The target is an acyl-CoA thioester hydrolase from Ekhidna.

Target sequence: MSEVKYKFRVRWADLDPNGHMRHTAYNDYCAQARLMYFEEISMPFQKLLEMNVGPILFREDTRFFKEIRMNEEFEVGFTISKLRKDGSKWSFRHNIYTKDGDLSAKIDVDGAWLDIEKRRTTVPPAELSGLLNDGIKSEDFEWIPDKVKA

Starting minibinder sequence: GEKSPLEEAMEFAEEAVEYAEDAEEEIDDEDERELARVSAAVFVLVADFLKEGGVDPAELREKFDELKSRTRNPDAKRAIDNTLALFERSLQ

Folding the sequences together gives this model.
């Protein structure tokens, strides 16, 4: 299966004093990529709101390998790296690539789903869990074990 | 008012995180706990804003700026900024 990728171009506002994309901009582009991915699978932000379901993030880990310079194009990948089969817990991975295809950064985001009405983490609606289960997985994908009996 | 929308969202987020901790979700330290609380709070703020007929993103930005001023974890600060940007983008 192929990693989903989204193309961007470094903007002047994204730069640090050395003319490289500042590290905080990497995560901003990852968030945009997640929005674009969810829109493509027919689960846009507004639909989540209507369902009273939202993401809750527990961890965001970023590793940097190679800089991206002013006016360069770059790509932000999206894969599912971990998933519980009911969709209740997940990890997403964003590999960010330079214009030459080199790995610039790797971002892992761990999270779950929040039920806005019940004020607790929840198993997401079946449509959402199904879309996650059908999603493109990383090469090192791992299933998160089911919660054995609650 | 007596309890601001931000205060209500933060109480909601705290309950959700406590529930997650009791359900054996892996929240390893205070930075991760803060990220979880903040990510939950900002989503709730957007959801409540829309349910009450809110149409002006500037009102929501004010609440997000206040939350950001109370937030220490850089990842949580980014979650605030990113959630507002996602909301503004979704209105287009």
């Amino acid at each position: 299966m192929s990693e989903v990728k989204y193309k961007f171009r470094v903007r002047w506002a994204d730069l640090d004093p050395n003319g490289h994309m500042r590290h905080t901009a990497y995560n901003d582009y990852c968030a945009q990529a997640r929005l674009m991915y969810f829109e493509e699978i027919s689960m846009p932000f507004q639909k989540l709101l209507e369902m009273n379901v939202g993401p809750i993030l527990f961890r965001e880990d970023t590793r940097f390998f190679k800089e991206i310079r002013m006016n360069e194009e770059f790509e932000v990948g999206f894969t599912i790296s971990k998933l519980r089969k009911d969709g209740s817990k997940w990890s997403f991975r964003h590999n960010i690539y330079t214009k030459d295809g080199d790995l610039s950064a790797k971002i892992d985001v761990d999270g779950a789903w929040l039920d806005i009405e019940k004020r607790r983490t929840t198993v997401p609606p079946a449509e959402l869990s199904g879309l996650l289960n059908d999603g493109i997985k990383s090469e090192d994908f791992e299933w998160i074990p089911d919660k054995v009996k609650a | 008012g007596e309890k601001s929308p931000l205060e209500e969202a933060m109480e909601f987020a705290e309950e959700a995180v406590e529930y997650a901790e009791d359900a054996e979700e892996e929240i390893d330290d205070e930075d991760e706990r803060e990220l979880a609380r903040v990510s939950a709070a900002v989503f709730v703020l957007v959801a409540d804003f829309l349910k009450e007929g809110g149409v002006d993103p500037a009102e929501l930005r004010e609440k997000f700026d206040e939350l950001k001023s109370r937030t220490r974890n850089p990842d949580a600060k980014r979650a605030i900024d990113n959630t507002l940007a996602l909301f503004e983008r979704s209105l287009q």

Nothing here was tested at the bench: the structures and all effects on binding are computed predictions.

The first variant changes the binder's glutamate 15 to aspartate, glutamate 25 to alanine, alanine 40 to leucine and asparagine 82 to tyrosine. Predicted affinity is much lower. No reliable complex emerges, so the cause is uncertain. Two changes disturb salt bridges, from Glu15 to target Arg119 and from Glu25 to target Arg84, Lys89 and Lys147, while the others add bulk beside target Ile56 and Ala31. The starting design remains the parent.

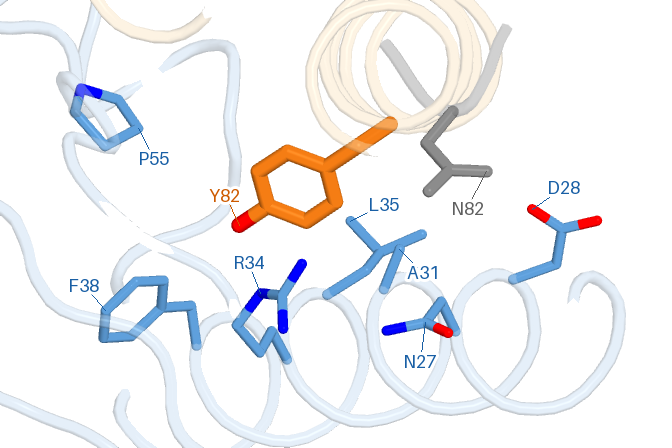
Asparagine 82 to tyrosine near target Asp28, Ala31 and Leu35, with the old side chain gray, the new one orange and target residues blue. These views use one predicted model apiece and draw its polar contacts as dashes; only those that persist from model to model count as bonds in the text.

Changing phenylalanine 12 to valine and arginine 78 to glycine also gives much lower predicted affinity. In the first helix, Phe12 lies against target Leu114, Ile116 and Arg119, whereas valine reaches only Arg119. In the fourth, Gly78 gives up contact with target Asn27, and glycine may also destabilize the helix. The two effects cannot be separated, and both changes are dropped.

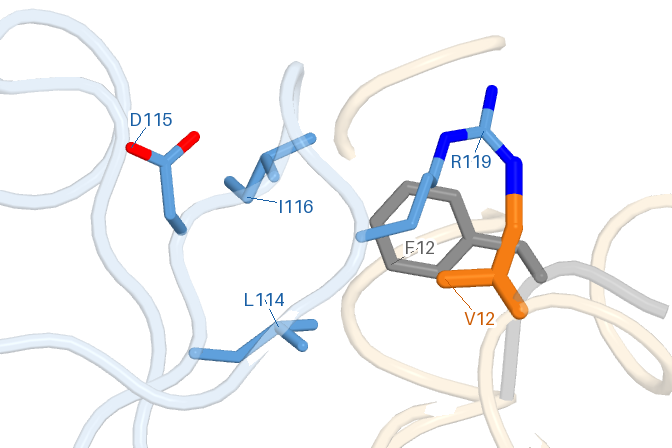
Phenylalanine 12 to valine, beside target Leu114, Ile116 and Arg119.

Next come leucine 35 to phenylalanine, aspartate 75 to tyrosine, asparagine 82 to serine and serine 90 to glutamate. Predicted affinity is about the same. Phe35 keeps leucine's neighbors on the target strand, Leu57, Phe58 and Arg59. Tyr75 removes a negative charge near target Glu60, and Ser82 hydrogen-bonds to target Asp28, but Glu90 loses serine's contacts with target Phe45 and Gln46. Gains and losses may cancel, and the parent stays.

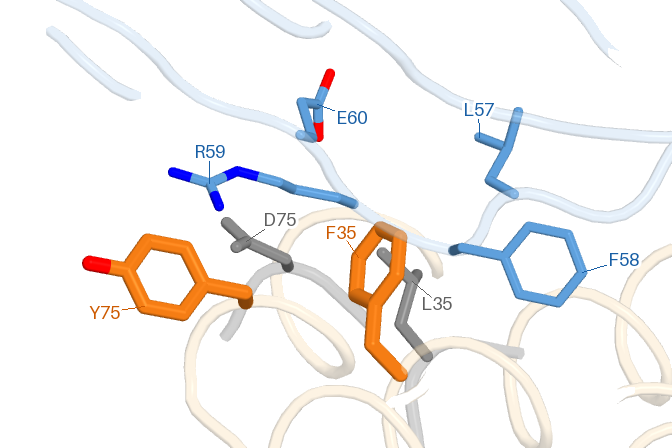
Leucine 35 to phenylalanine and aspartate 75 to tyrosine, with target Leu57 through Glu60.

With glutamate 26 to aspartate and leucine 50 to tyrosine, predicted affinity is higher. Loop position 26 is peripheral with either side chain. In the second helix, Leu50 only grazes target Leu49, but Tyr50 settles against target Gln46, Leu49 and Glu50 and hydrogen-bonds to Glu50. A ring with a polar tip suits this partly greasy, partly polar surface, making tyrosine the likelier contributor. This variant becomes the parent.

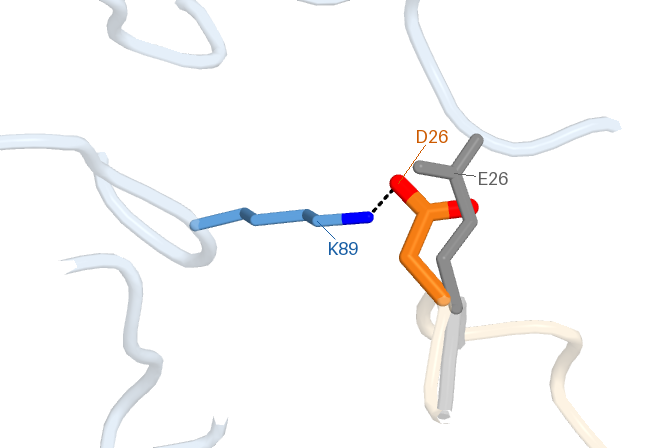
Glutamate 26 to aspartate, near target Lys89.

Glutamate 25 to leucine, paired with alanine 36 to threonine, leaves predicted affinity much lower. Leu25 touches target Phe58, Lys89 and Ala112 but cannot form glutamate's salt bridges. Ala36 sits snugly against target Ile56 and Phe58, with a backbone hydrogen bond to Leu57. Thr36 loses that bond and only brushes these residues, suggesting that a branched side chain fits poorly. Neither change is kept.

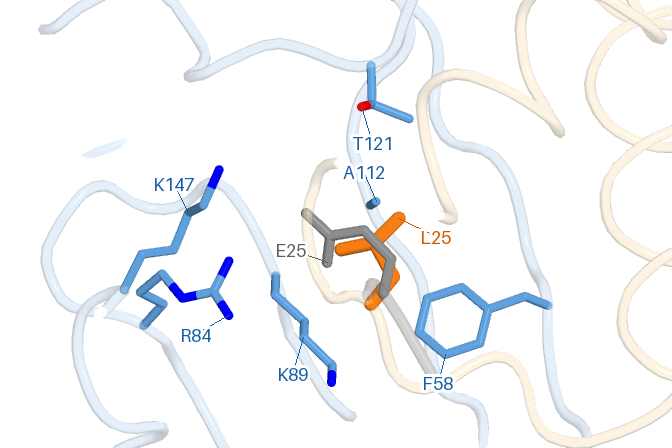
Glutamate 25 to leucine, among target Phe58, Arg84, Lys89 and Lys147.

Predicted affinity is lower with phenylalanine 43 to valine and aspartate 75 to tyrosine. The binder's Phe43 fills a hydrophobic patch made of target Phe45, Leu49, Val53, Gly54, Pro55 and Ile116. Valine picks up target Leu114 but falls short of Phe45, Leu49 and Val53. Tyr75 hardly engages the target and appeared earlier in a neutral variant, so the lost ring is the stronger suspect. The parent stands.

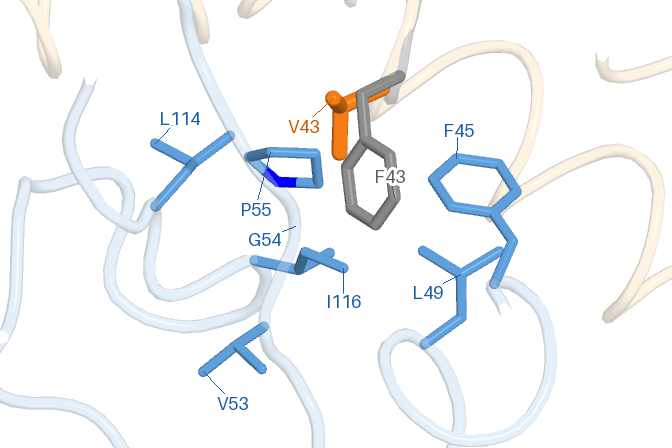
Phenylalanine 43 to valine, with target Phe45, Leu49, Pro55 and Ile116.

The next variant combines alanine 36 to glutamine, phenylalanine 43 to asparagine, leucine 86 to alanine and phenylalanine 87 to isoleucine. Its predicted affinity is far lower, and it is discarded. Gln36 loses the backbone bond to target Leu57. Asn43 hydrogen-bonds to the backbone of target Pro55 but vacates most of the hydrophobic patch. Ala86 lets go of target Leu35, and Ile87 of target Phe45 and Leu49. One new hydrogen bond probably cannot repay so much lost nonpolar contact.

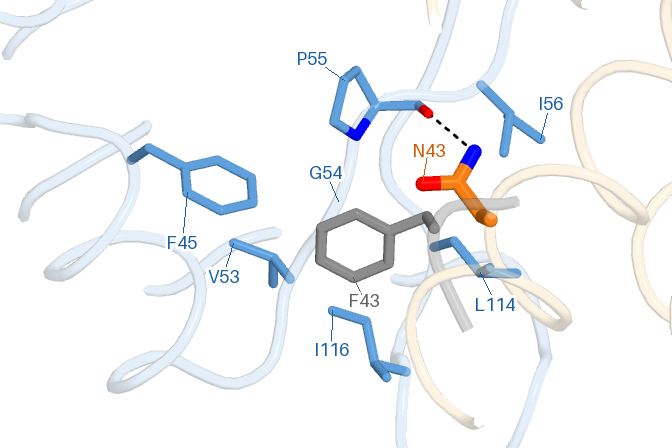
Phenylalanine 43 to asparagine, near target Phe45, Pro55 and Leu114.

Phenylalanine 12 to isoleucine, together with valine 46 to proline, sends predicted affinity much lower. Ile12 retains only target Arg119. Val46 rests against target Phe45 and Leu49, and proline holds neither. Lacking an amide hydrogen, proline may also distort the helix that carries the binder's Phe43. The parent is retained.

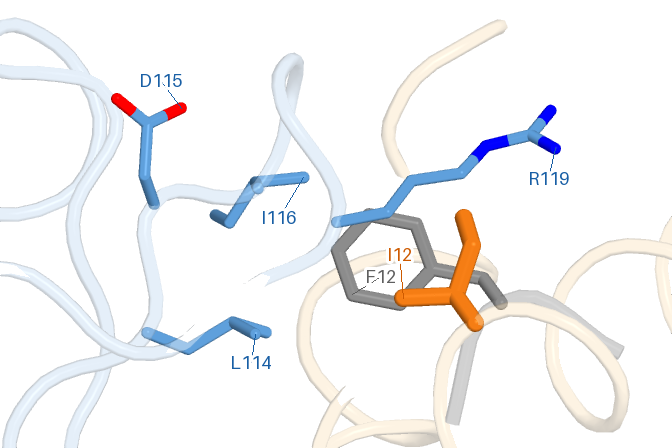
Phenylalanine 12 to isoleucine, beside target Leu114, Ile116 and Arg119.

Another variant changes alanine 20 to leucine, glutamate 25 to lysine, glutamate 32 to lysine and aspartate 75 to lysine. Predicted affinity is essentially unchanged. Lys25 abandons its salt bridges, but the binder's Glu24 takes over with target Arg84 and Lys89, which may cushion the loss. Lys32 still lies along target Phe58 and Arg59, though it no longer pairs with the arginine. Leu20 meets target Thr121, and Lys75 forms a salt bridge to target Asp61. None of these changes goes forward.

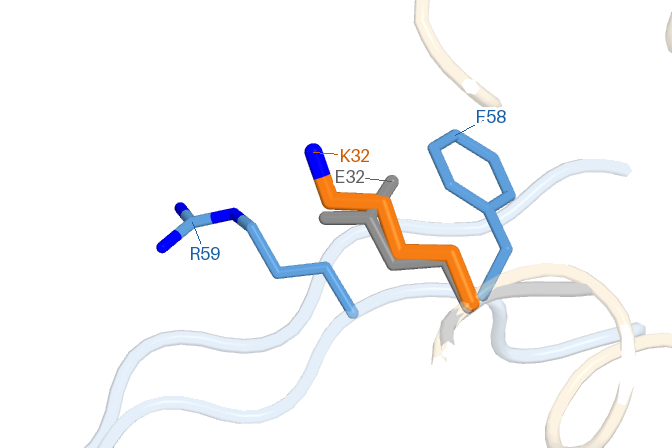
Glutamate 32 to lysine, against target Phe58 and Arg59.

For alanine 20 to isoleucine, alanine 36 to tyrosine, phenylalanine 87 to tryptophan and serine 90 to asparagine, predicted affinity is much lower. The binder cannot be placed with confidence, so its new contacts are unknown. Every side chain grows, and crowding is plausible where Ala36 sat close to the target strand or Phe87 met target Phe45 and Leu49. The variant is set aside.

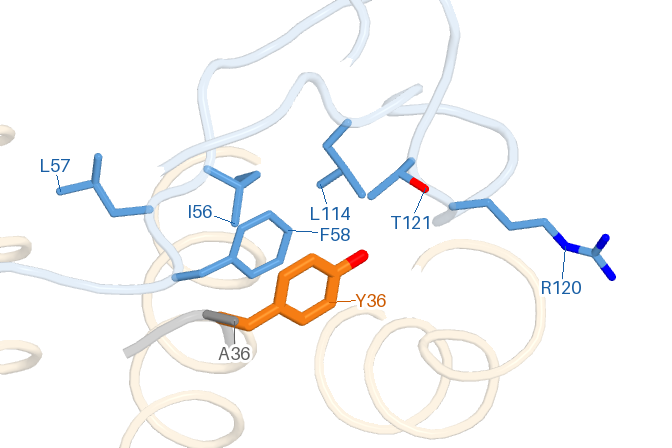
Alanine 36 to tyrosine, near target Ile56, Leu57 and Phe58.

Phenylalanine 12 to tryptophan, serine 39 to methionine, phenylalanine 43 to tryptophan and asparagine 82 to tyrosine together yield far lower predicted affinity. Trp12 loses target Leu114, but Trp43 keeps most of its patch and Tyr82 touches target Asp28 and Ala31. Met39 cannot make serine's hydrogen bond to the backbone of target Leu57, and the binder's Ala36 and Ala40 both leave target Ile56. The added bulk may prop the second helix away from the strand. The parent is unchanged.

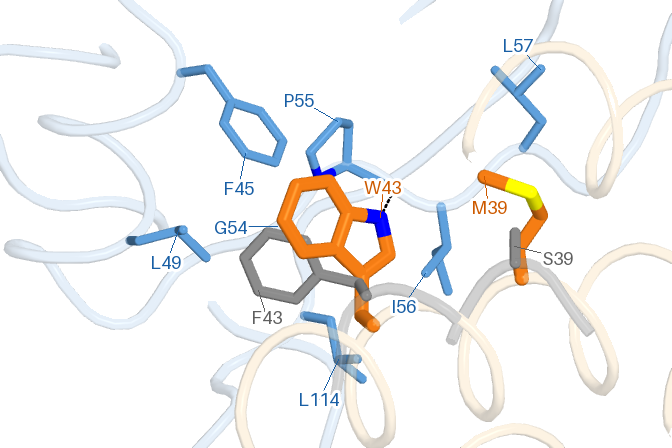
Phenylalanine 43 to tryptophan and serine 39 to methionine, with target Phe45, Leu49, Pro55 and Leu57.

Predicted affinity is also much lower with alanine 16 to glutamate, valine 46 to alanine, asparagine 82 to alanine and arginine 89 to asparagine. Glu16 finds no stable partner, despite the nearby target Arg119 and Arg120. Ala46 and Ala82 weaken contacts with target Phe45 and Ala31 respectively, and Asn89 loses both target Leu35 and a salt bridge to target Glu39. The whole binder shifts, obscuring individual effects, and the changes are dropped.

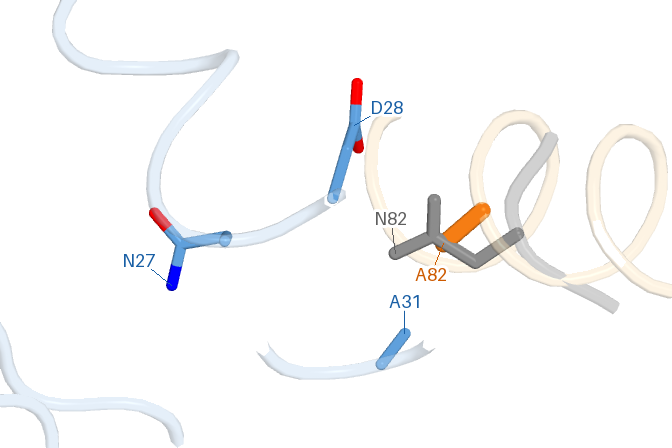
Asparagine 82 to alanine, near target Asn27, Asp28 and Ala31.

Changing alanine 16 to arginine, alanine 23 to aspartate, alanine 47 to leucine and leucine 86 to tyrosine makes predicted affinity much lower. No dependable binding arrangement is found. Arg16 would bring bulk and positive charge toward target Arg119 and Arg120, and Tyr86 might crowd target Leu35, but both explanations are conjecture. The parent carries on.

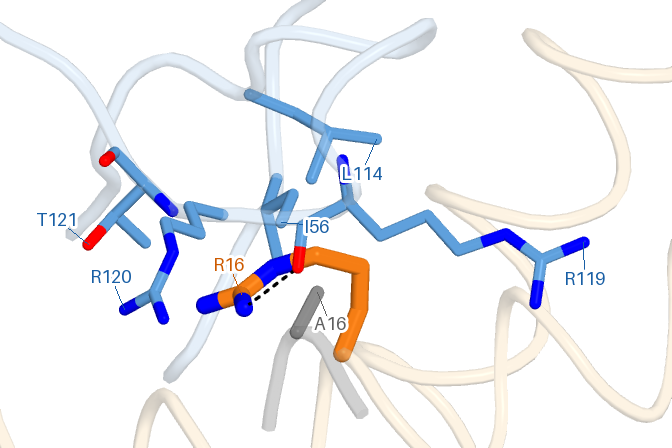
Alanine 16 to arginine, near target Leu114, Arg119 and Arg120.

With phenylalanine 12 to histidine and tyrosine 19 to tryptophan, predicted affinity is far lower. His12 hydrogen-bonds to target Arg119 but leaves Leu114 and Ile116. Tyr19 spans target Arg120 and Thr121, while tryptophan keeps only Arg120. The binder's Glu25 also loses its bridges to target Arg84 and Lys147, so the disturbance seems to spread beyond the first helix. Neither change is adopted.

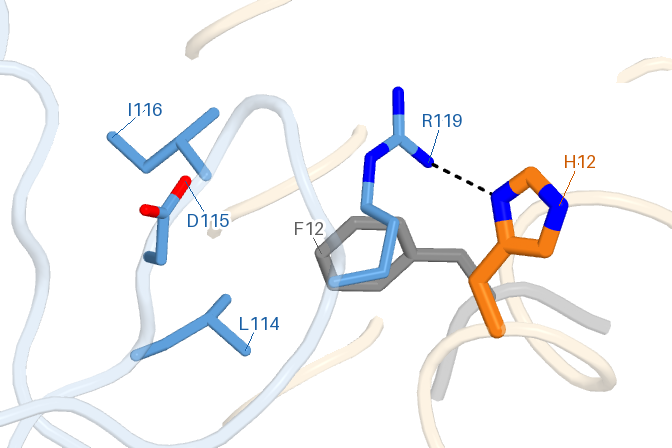
Phenylalanine 12 to histidine, beside target Leu114, Ile116 and Arg119.

Tyrosine 19 to isoleucine with aspartate 75 to asparagine likewise gives much lower predicted affinity. Ile19 loses target Arg120 and scarcely reaches Thr121, while Asn75 sheds the charge near target Glu60 without forming a firm contact. Since other replacements at 75 appeared in neutral variants, suspicion falls on the loss of tyrosine, whose flat ring suits an arginine neighbor. The parent holds.

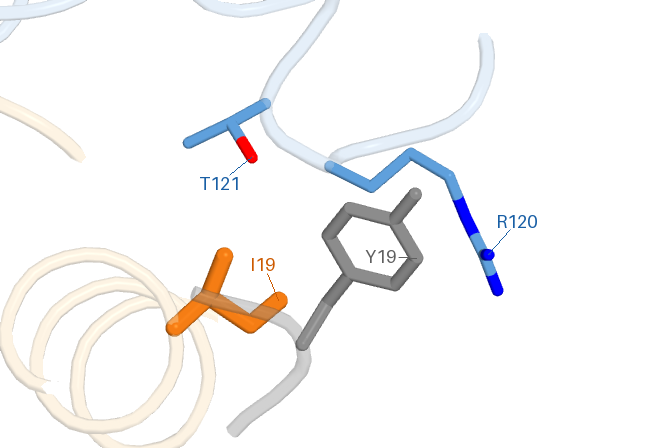
Tyrosine 19 to isoleucine, with target Arg120 and Thr121.

A further variant carries phenylalanine 12 to isoleucine, alanine 23 to glutamate, alanine 47 to valine and aspartate 75 to serine. Predicted affinity is higher, and this becomes the parent. Val47 reaches target Leu49 and Ile116, which alanine only skimmed, and Ser75 replaces repulsion from target Glu60 with a hydrogen bond. Both are plausible contributors, though neither is isolated. Glu23 stays marginal near target Lys147. Ile12 again touches only target Arg119, so the ring at 12 is dispensable here, which points to Pro46 as the problem in the earlier pairing.

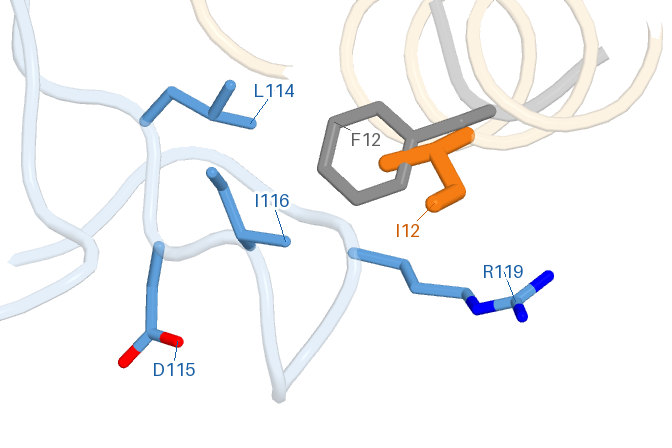
Phenylalanine 12 to isoleucine, shown with target Leu114, Ile116 and Arg119.

Glutamate 32 to methionine and alanine 36 to tryptophan result in lower predicted affinity. Met32 keeps target Phe58 but loses Arg59. Trp36 preserves the backbone bond to target Leu57 and adds contacts with Ile56, Ala112 and Thr121, while the binder's Ala20, Ser39 and Phe43 each lose a neighbor. The contacts do not clearly explain the decline, though the large ring may strain the fit. The parent is kept.

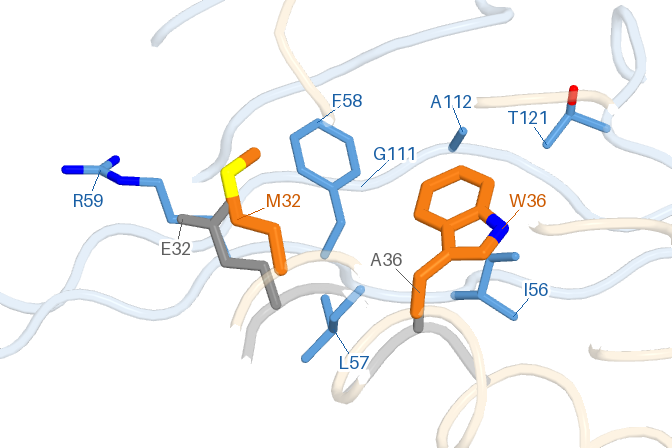
Alanine 36 to tryptophan and glutamate 32 to methionine, with target Ile56, Phe58, Arg59 and Thr121.

The best design is this parent, with Ile12, Glu23, Asp26, Val47, Tyr50 and Ser75. Its modelled interface is confident, and its predicted affinity is much higher than that of the starting design.

Final sequence: GEKSPLEEAMEIAEEAVEYAEDEEEDIDDEDERELARVSAAVFVLVVDFYKEGGVDPAELREKFDELKSRTRNPSAKRAIDNTLALFERSLQ

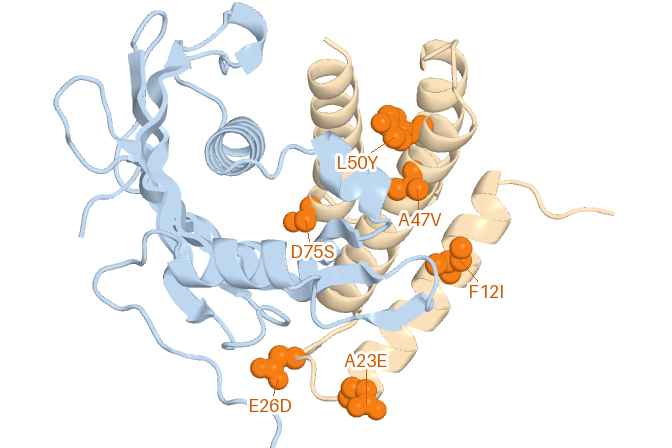
The final complex, with the target pale blue, the binder pale orange and side chains that differ from the start as orange spheres.

Although changes always came in groups, the predictions favor a consistent interface centered on the binder's second helix. Phe43, Val46 and Val47, supported by Phe87, cover the hydrophobic patch around target Phe45, Leu49 and Ile116, with Tyr50 at its polar rim. Small residues at 36, 39 and 40 let the helix lie close to target Ile56 through Phe58, with Ser39 bonding to the strand's backbone. On the flanks, the predictions favor Tyr19 against target Arg120, acidic residues at 15 and at 24 or 25 facing the target's arginines and lysines, and a small hydrogen-bonding residue at 75 beside target Glu60.

They disfavor enlarging binder Ala16 or Ala36, replacing Tyr19 or Phe43, putting proline or alanine at 46, and stripping hydrophobic contact from 86 and 87. Modest growth where a side chain falls just short of the target looks more promising than bulk where the fit is already close.